The target is a bacterial protein containing a TFIIS-type domain, and the sequence used here may be just one domain of it.

Target sequence: MNEKDFFNEKEERKRASFVCPFCRERADYEVRWLRRTKKRELPRGANEQDRARFQKSRDYMVRIDDMVACKNIRCRRRFEIPNSQSVVFI

The starting design is a 92-residue minibinder: NIPSAEARRTVRKLRRLRRKAKRIAKNPGSSSARRRARRVMQRLVKLLMLPMAVVRALEKILRKGQIADLAQFLINIASFFIRDLGFSDDDQ

The two are predicted to dock like this:
């Protein structure tokens, strides 16, 4: 059973502040997140391993966007946004 | 409620792994830091059955050599699950 079968998914947009590594200006960016909320019950046909995995599962968000374009009109370079905050458990 | 023996064993493992990640965070540039961080990551993934989306995020940080960020991410994961199991965030 795929882990996607454990969750309901909803795309959300969240504002985040980043510093452009090229022009060094801070700005607010809108980044896409996928919210995964644990289903109320596991679908039929789950085996014992699937039930153990589901039981240990927790709600989380994972960030979809990896890069943004700098908001400084004199820069506009694309940069990778920090990876250490790309998943948040809820 | 009295926590189960399994929960207590799991928290002990989480605290040990978190201490290892904290030591890596103190010297992320050491020659062994990448290898030690990968090992802690692999053990946390297995212990917690972390979802593939989380594994991919951790592996991306590792591939980029961002060892300080990886160590902090691992600390945060361990701390969340210690609290989720109902235990204090302190090292004991």
């Amino acid at each position: 059973m795929n882990e996607k079968d454990f969750f309901n998914e909803k795309e959300e947009r969240k504002r985040a502040s980043f510093v452009c590594p090229f022009c060094r200006e801070r700005a607010d960016y809108e980044v896409r997140w996928l919210r995964r909320t644990k289903k109320r019950e596991l679908p039929r046909g789950a085996n014992e391993q699937d039930r153990a995995r589901f039981q240990k599962s927790r709600d989380y968000m994972v960030r979809i966007d990896d890069m943004v374009a700098c908001k400084n009109i004199r820069c506009r370079r694309r940069f990778e946004i920090p990876n250490s905050q790309s998943v948040v458990f809820i | 409620n009295i926590p189960s023996a399994e929960a207590r064993r799991t928290v002990r493992k989480l605290r040990r792994l978190r201490r290892k990640a904290k030591r890596i965070a103190k010297n992320p540039g050491s020659s062994s830091a990448r290898r030690r961080a990968r090992r802690v990551m692999q053990r946390l993934v297995k212990l917690l059955m972390l979802p593939m989306a989380v594994v991919r995020a951790l592996e991306k940080i590792l591939r980029k050599g961002q060892i300080a960020d990886l160590a902090q991410f691992l600390i945060n994961i361990a701390s969340f699950f210690i609290r989720d199991l109902g235990f204090s965030d302190d090292d004991q």

The target's site combines hydrophobic strand residues (Tyr60, Val87, Phe89) with a polar loop (Asn83, Ser84) and charged side chains (Glu3, Arg58, Asp66, Glu80). All structures and binding outcomes here are computed predictions, and none has been measured. Each candidate makes one or two swaps in the current lead, the best design so far.

## Candidate 1: F73M and I77E

Problem: In the binder's fourth helix, Phe73 rests against target Ser84 and Val87, and Ile77 against target Phe89. Does the F73M and I77E version improve on the starting design?

Solution: No, predicted binding is on a par, so neither swap is kept. Both new side chains touch the same partners as before, which suggests that these positions have some latitude.

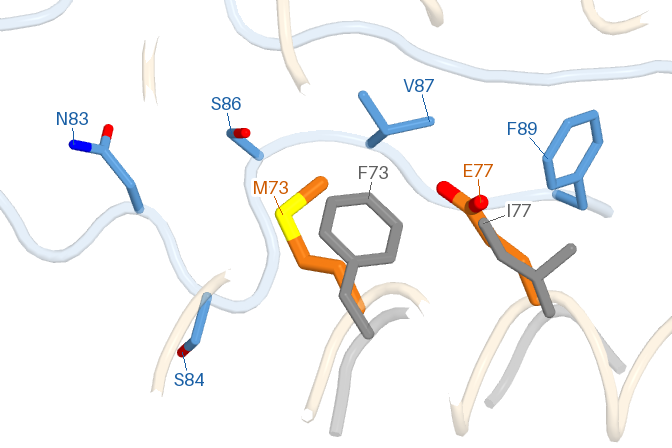
F73M and I77E near target Ser84, Val87 and Phe89, with old side chains gray, new ones orange and target residues blue. In every panel, a dashed line is a polar contact in that particular model; only those that persist from model to model count as bonds in the text.

## Candidate 2: P51R

Problem: Binder Pro51, in the loop before the third helix, lies against target Tyr60. After P51R, how well does the binder bind?

Solution: Far less well, the prediction says. Arginine reaches target Phe7 and forms a salt bridge with target Glu3, but leaves Tyr60, and binder Met52 loses its backbone hydrogen bond to Glu3. A charge pair apparently cannot replace proline's compact, rigid ring.

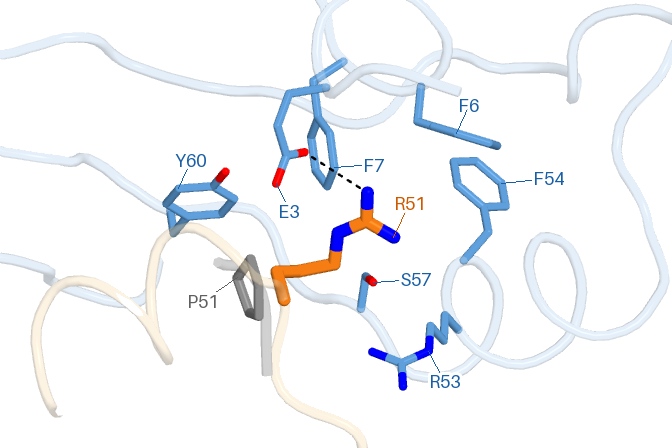
P51R near target Glu3, Phe7 and Tyr60.

## Candidate 3: A53L

Problem: Binder Ala53, early in the third helix, also touches target Tyr60. Does A53L strengthen binding?

Solution: Yes, predicted binding strengthens, and this becomes the current lead. Leucine meets target Arg36 and Val62 and makes a backbone hydrogen bond to target Glu3, while binder Val54 gains contact with target Tyr60. The longer hydrophobic side chain probably fills space that alanine leaves empty.

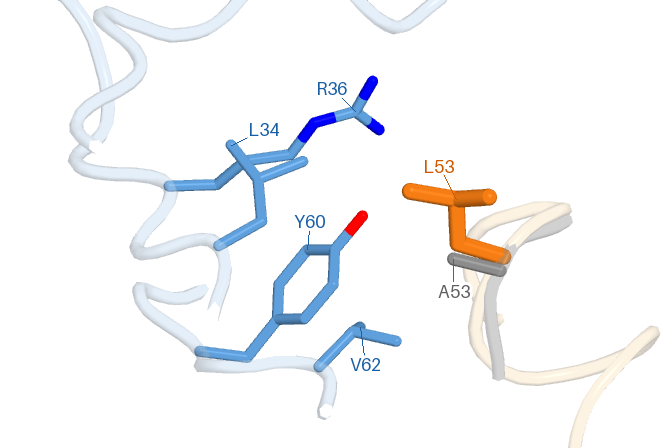
A53L among target Leu34, Arg36, Tyr60 and Val62.

## Candidate 4: I61H and D84Y

Problem: Binder Ile61, in the third helix, touches target Asn83, and binder Asp84, in the fourth, forms a salt bridge with target Arg58. Do I61H and D84Y improve on the current lead?

Solution: No, predicted binding declines sharply. Histidine only grazes target Ser84, and tyrosine lies against Arg58 without pairing with its charge. Hydrogen bonds from elsewhere in the binder to target Lys56 and Asn83 also disappear. The missing salt bridge is a plausible cause, but either swap could be responsible.

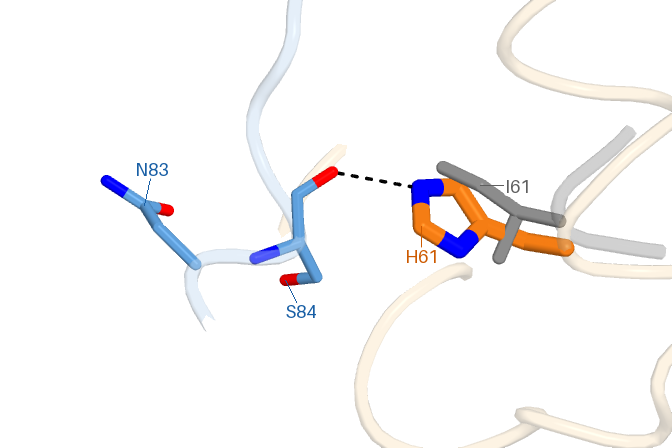
I61H beside target Asn83 and Ser84.

## Candidate 5: L48Y and P51K

Problem: Binder Leu48, in the second helix, hardly reaches target Lys56, while binder Pro51 sits against target Tyr60. After L48Y and P51K, how does binding fare?

Solution: It is predicted to be much weaker, and the binder docks differently. Tyrosine contacts target Glu3, Lys4 and Phe7 and hydrogen-bonds to target Arg36. Lysine lands by target Glu3 and Arg53, where the two positive side chains may repel. New contacts in a different pose need not make up for the old ones.

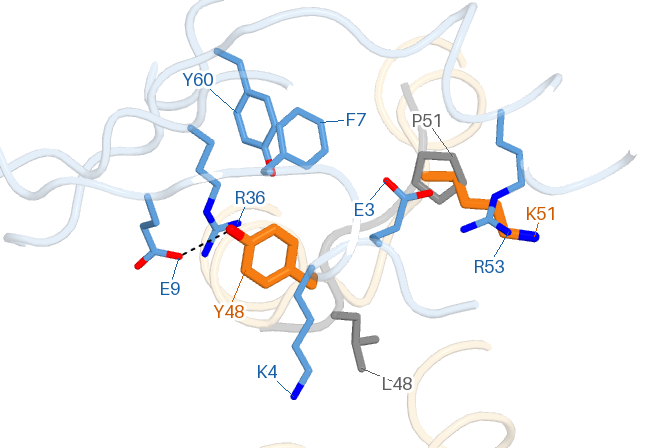
L48Y and P51K near target Glu3, Phe7, Arg36 and Arg53, with the old binder overlaid on the new pose.

## Candidate 6: P51K

Problem: Does P51K alone, replacing the binder proline that touches target Tyr60, strengthen binding?

Solution: No, computed binding gets far weaker. No reliable pose emerges, so lysine's contacts cannot be read. Still, this swap is harmful without L48Y, and the parallel with arginine suggests that the proline itself matters.

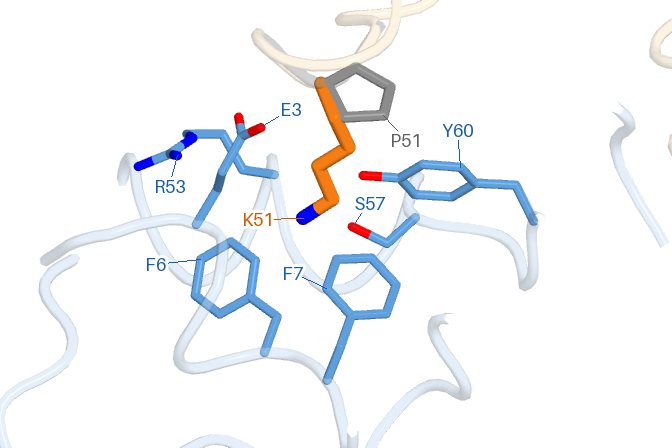
P51K overlaid on the earlier design's pose, near target Glu3, Arg53 and Tyr60.

## Candidate 7: L48R and D84E

Problem: Binder Leu48 brushes target Lys56, and binder Asp84 pairs with target Arg58. Is the L48R and D84E version an improvement on the current lead?

Solution: No, predicted binding falls steeply. Glutamate preserves the negative charge on a longer side chain, while arginine adds a positive one, but the pose is too uncertain for contacts to explain the result.

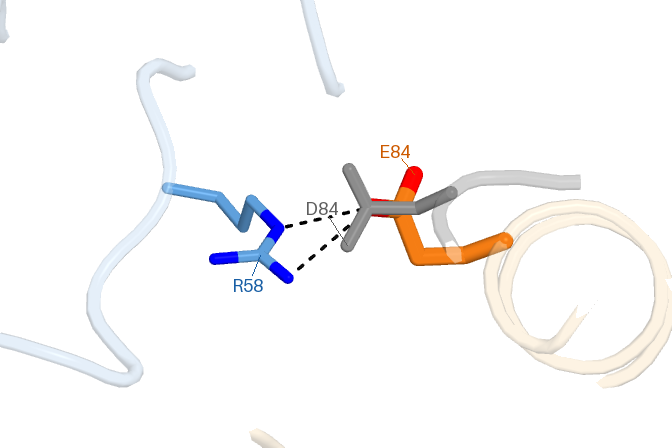
D84E beside target Arg58.

## Candidate 8: K64N and F73N

Problem: Binder Lys64, in the third helix, forms a salt bridge with target Glu80, and binder Phe73 leans on target Ser84 and Val87. After K64N and F73N, how well does the design bind?

Solution: Better, by prediction, and both swaps enter the current lead. Binder Asn64 has no lasting target contact, but binder Asn73 hydrogen-bonds to the backbone of target Asn83, Ser86 and Val87. Binder Asp69 also gains a bond to the backbone of target Asn83. A smaller residue may suit this polar loop better than a bulky ring, though the two swaps cannot be credited separately.

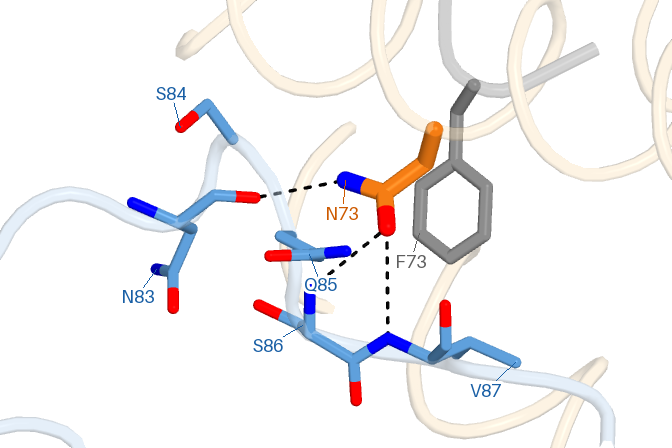
F73N beside target Asn83, Ser84, Ser86 and Val87.

## Candidate 9: P51Y and L53W

Problem: Binder Pro51 now touches target Tyr60 and Phe89, and binder Leu53 touches target Arg36, Tyr60 and Val62. Do P51Y and L53W strengthen binding?

Solution: No, modelled binding gets much weaker. Tyrosine turns to target Glu3 and Phe7 and hydrogen-bonds to target Ser57, while tryptophan meets target Leu34 and Arg36. Both positions lose target Tyr60, suggesting that large rings fit poorly here.

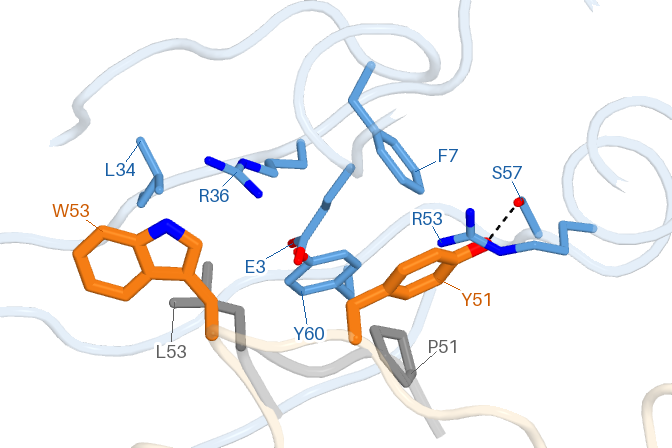
P51Y and L53W near target Glu3, Leu34, Arg36, Ser57 and Tyr60.

## Candidate 10: I61M and I75V

Problem: Binder Ile61 touches target Asn83, whereas binder Ile75, in the fourth helix, has no consistent target contact. Do I61M and I75V improve on the current lead?

Solution: No, predicted binding is comparable, and the lead stays. Methionine keeps the Asn83 contact and valine remains off the interface, so these conservative swaps seem to change little.

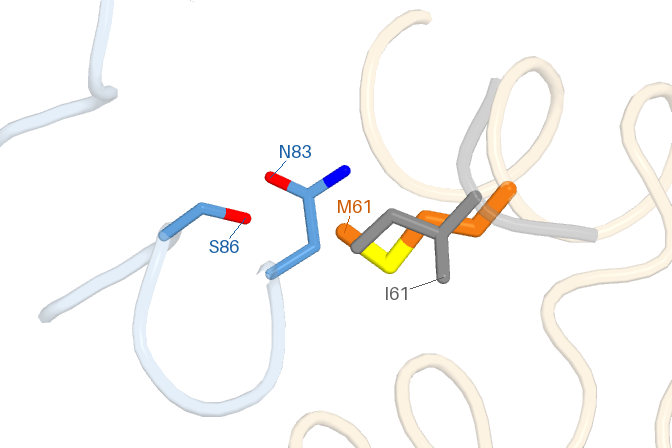
I61M near target Asn83 and Ser86.

## Candidate 11: L53G and F81S

Problem: Binder Leu53 nestles against target Arg36, Tyr60 and Val62. Binder Phe81, in the fourth helix, meets target Arg58 and Phe89. After L53G and F81S, how well does the binder bind?

Solution: It is expected to bind far less well. Glycine scarcely reaches Tyr60 and Val62, and serine keeps no stable contact. Lost hydrophobic packing is the likely cost, and glycine may also loosen the helix, but each swap's share is unknown.

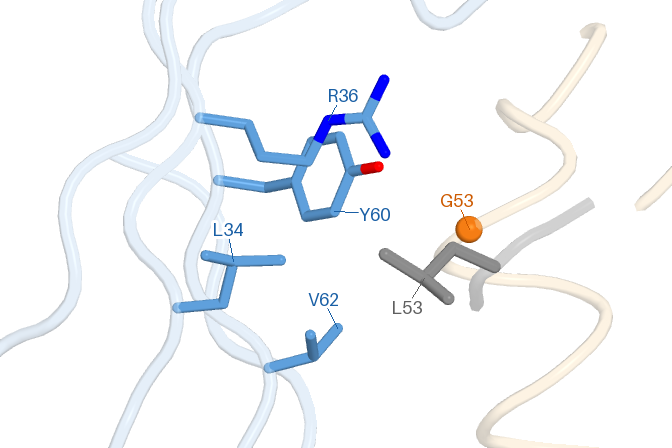
L53G among target Leu34, Arg36, Tyr60 and Val62.

## Candidate 12: Q72E

Problem: Binder Gln72, in the fourth helix, lies against target Ser84. Does Q72E strengthen binding?

Solution: No, predicted binding stays about the same, and the swap is dropped. The similarly sized glutamate keeps that contact, and its charge appears to matter little beside a neutral serine.

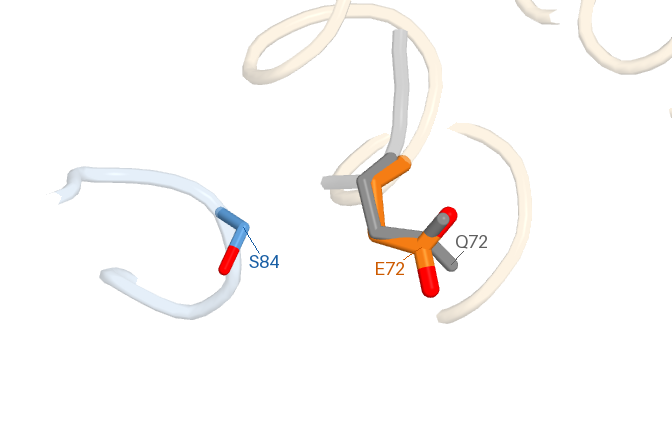
Q72E beside target Ser84.

## Candidate 13: L53W and Q72I

Problem: Binder Leu53 contacts target Arg36, Tyr60 and Val62, and binder Gln72 contacts target Ser84. Does the L53W and Q72I version improve on the current lead?

Solution: No, computed binding declines greatly, and the pose changes. Tryptophan finds no steady partner, while isoleucine sits on target Tyr60, Val87 and Phe89. Tryptophan may be too large for leucine's niche, although both candidates containing it carry a second swap.

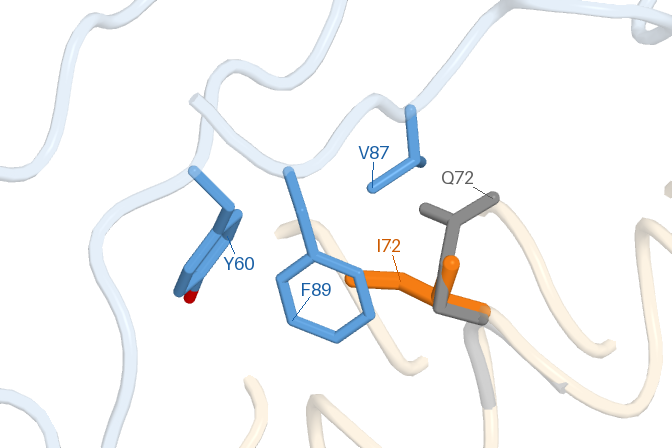
Q72I near target Tyr60, Val87 and Phe89, with the old binder overlaid on the new pose.

## Candidate 14: M52P and A57K

Problem: In the binder's third helix, Met52 makes a backbone hydrogen bond to target Glu3, and Ala57 only skims target Val62 and Val87. After M52P and A57K, how does binding fare?

Solution: It is predicted to be better, and both swaps join the current lead. Proline rests against Glu3. Lysine stretches across both valines, hydrogen-bonds to the backbone of target Arg63 and forms a salt bridge with target Asp66. Its greasy stem and charged tip seem well matched to this patch, though proline may also help by stiffening the start of the helix.

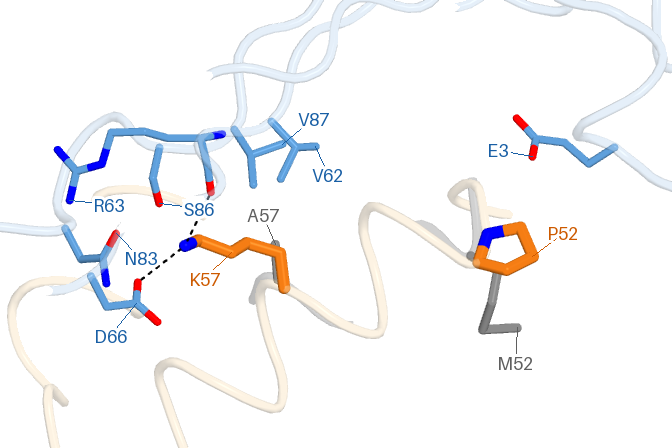
M52P and A57K near target Glu3, Val62, Arg63, Asp66 and Val87.

## Candidate 15: Q66Y and F80I

Problem: Binder Gln66, in a loop, hydrogen-bonds to target Asn83. Binder Phe80, in the fourth helix, touches target Arg58, Phe89 and Ile90. Do Q66Y and F80I strengthen binding?

Solution: No, predicted binding gets far weaker. Tyrosine bonds to target Glu80 instead, and isoleucine retains only Phe89. Losing the broad aromatic surface may be costly, as may giving up the bond to Asn83.

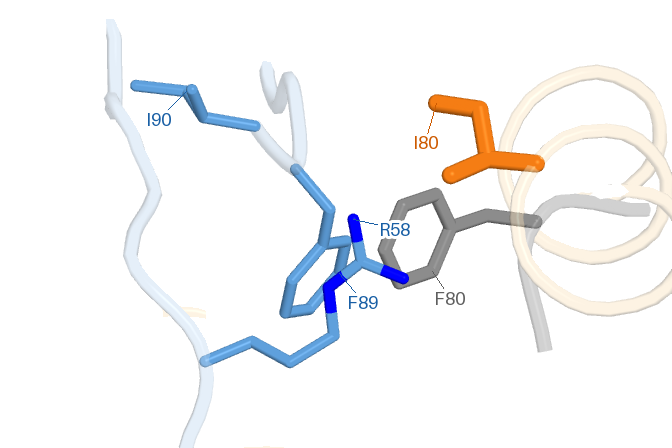
F80I beside target Arg58, Phe89 and Ile90.

## Candidate 16: D69N and F80Q

Problem: Binder Asp69, in the fourth helix, touches target Asn83 and Ser84 and bonds to the former's backbone. Binder Phe80 spans target Arg58, Phe89 and Ile90. Do D69N and F80Q improve on the current lead?

Solution: No, modelled binding drops sharply. Asparagine makes only glancing contact with target Glu80 and Asn83, and glutamine trades the ring's packing for a hydrogen bond to the backbone of target Phe89. This again points to binder Phe80, without isolating it.

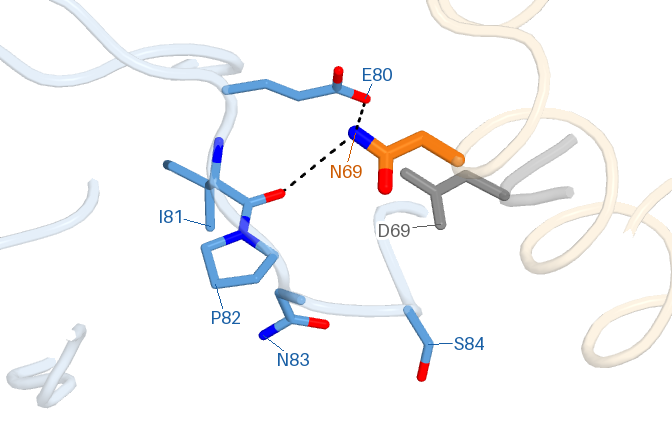
D69N near target Glu80, Asn83 and Ser84.

## Candidate 17: Q66E and D69Q

Problem: Binder Gln66 and Asp69 both hydrogen-bond to target Asn83. After Q66E and D69Q, how well does the design bind?

Solution: Less well, according to the prediction. Both positions still bond to Asn83, but the new glutamate sits near target Glu80, where like charges probably repel. Packing also shifts elsewhere, with gains for binder Met49, Val54 and Phe81 and losses for binder Leu53 and Lys57, so the cause is uncertain.

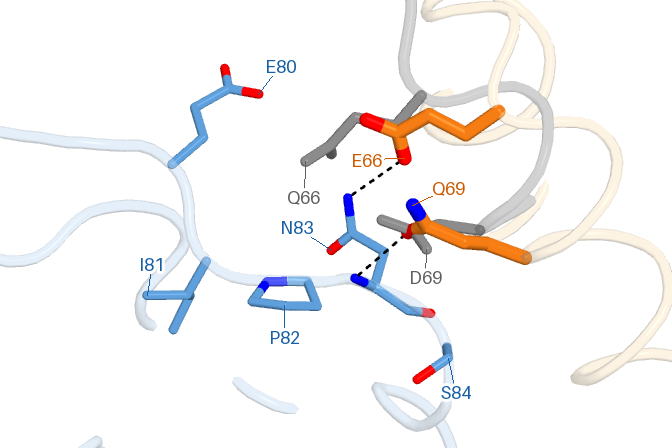
Q66E and D69Q near target Glu80, Asn83 and Ser84.

## Candidate 18: N73G

Problem: Binder Asn73 hydrogen-bonds to the backbone of target Asn83, Ser86 and Val87. Does N73G strengthen binding?

Solution: No, predicted binding stays about the same, so asparagine remains. Glycine merely brushes target Ser84, while binder Asn76 gains a hydrogen bond to that serine's backbone. Either the neighbor compensates, or the bonds from Asn73 contribute less than they appear to.

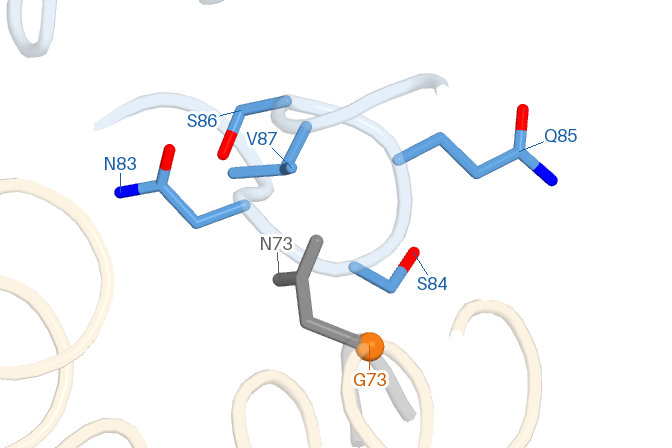
N73G beside target Asn83, Ser84, Ser86 and Val87.

## The final design

The best design is candidate 14, which carries M52P, A53L, A57K, K64N and F73N. It is predicted to bind far better than the start, and its interface is modelled with confidence.

Final sequence: NIPSAEARRTVRKLRRLRRKAKRIAKNPGSSSARRRARRVMQRLVKLLMLPPLVVRKLEKILRNGQIADLAQNLINIASFFIRDLGFSDDDQ

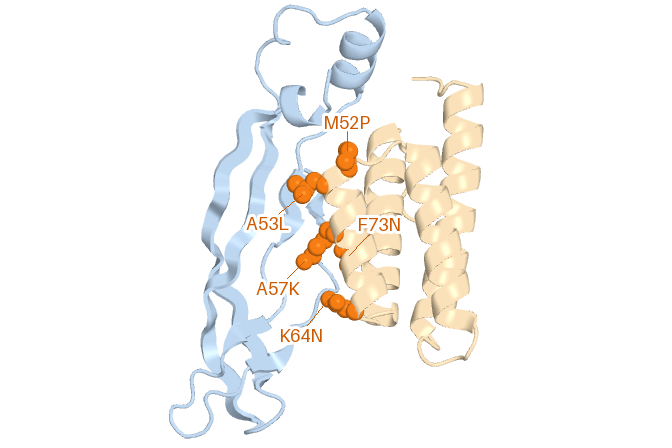
The final complex, with the target pale blue, the binder pale orange and side chains that differ from the start as orange spheres.

## What this target wants

The predictions favor a hydrophobic center fitted to the target's strands. On the binder, that means a compact proline at 51 against target Tyr60 and Phe89, and a leucine at 53 among target Leu34, Arg36, Tyr60 and Val62. Binder Phe80 and Phe81 cover target Phe89 and look worth keeping, though that evidence comes from paired swaps.

Around this center, the predictions favor matched charges and hydrogen bonds. Binder Lys57, introduced together with Pro52, pairs with target Asp66, and binder Asp84 pairs with target Arg58. Binder Gln66 and Asp69 hold target Asn83. There is more freedom at binder positions 61 (isoleucine or methionine), 72 (glutamine or glutamate) and 73 (asparagine or glycine).

The predictions argue most directly against a long, positive side chain at binder position 51. With less certainty, they also disfavor tyrosine there, tryptophan or glycine at 53, removing the rings at 80 and 81, and placing a negative charge near target Glu80.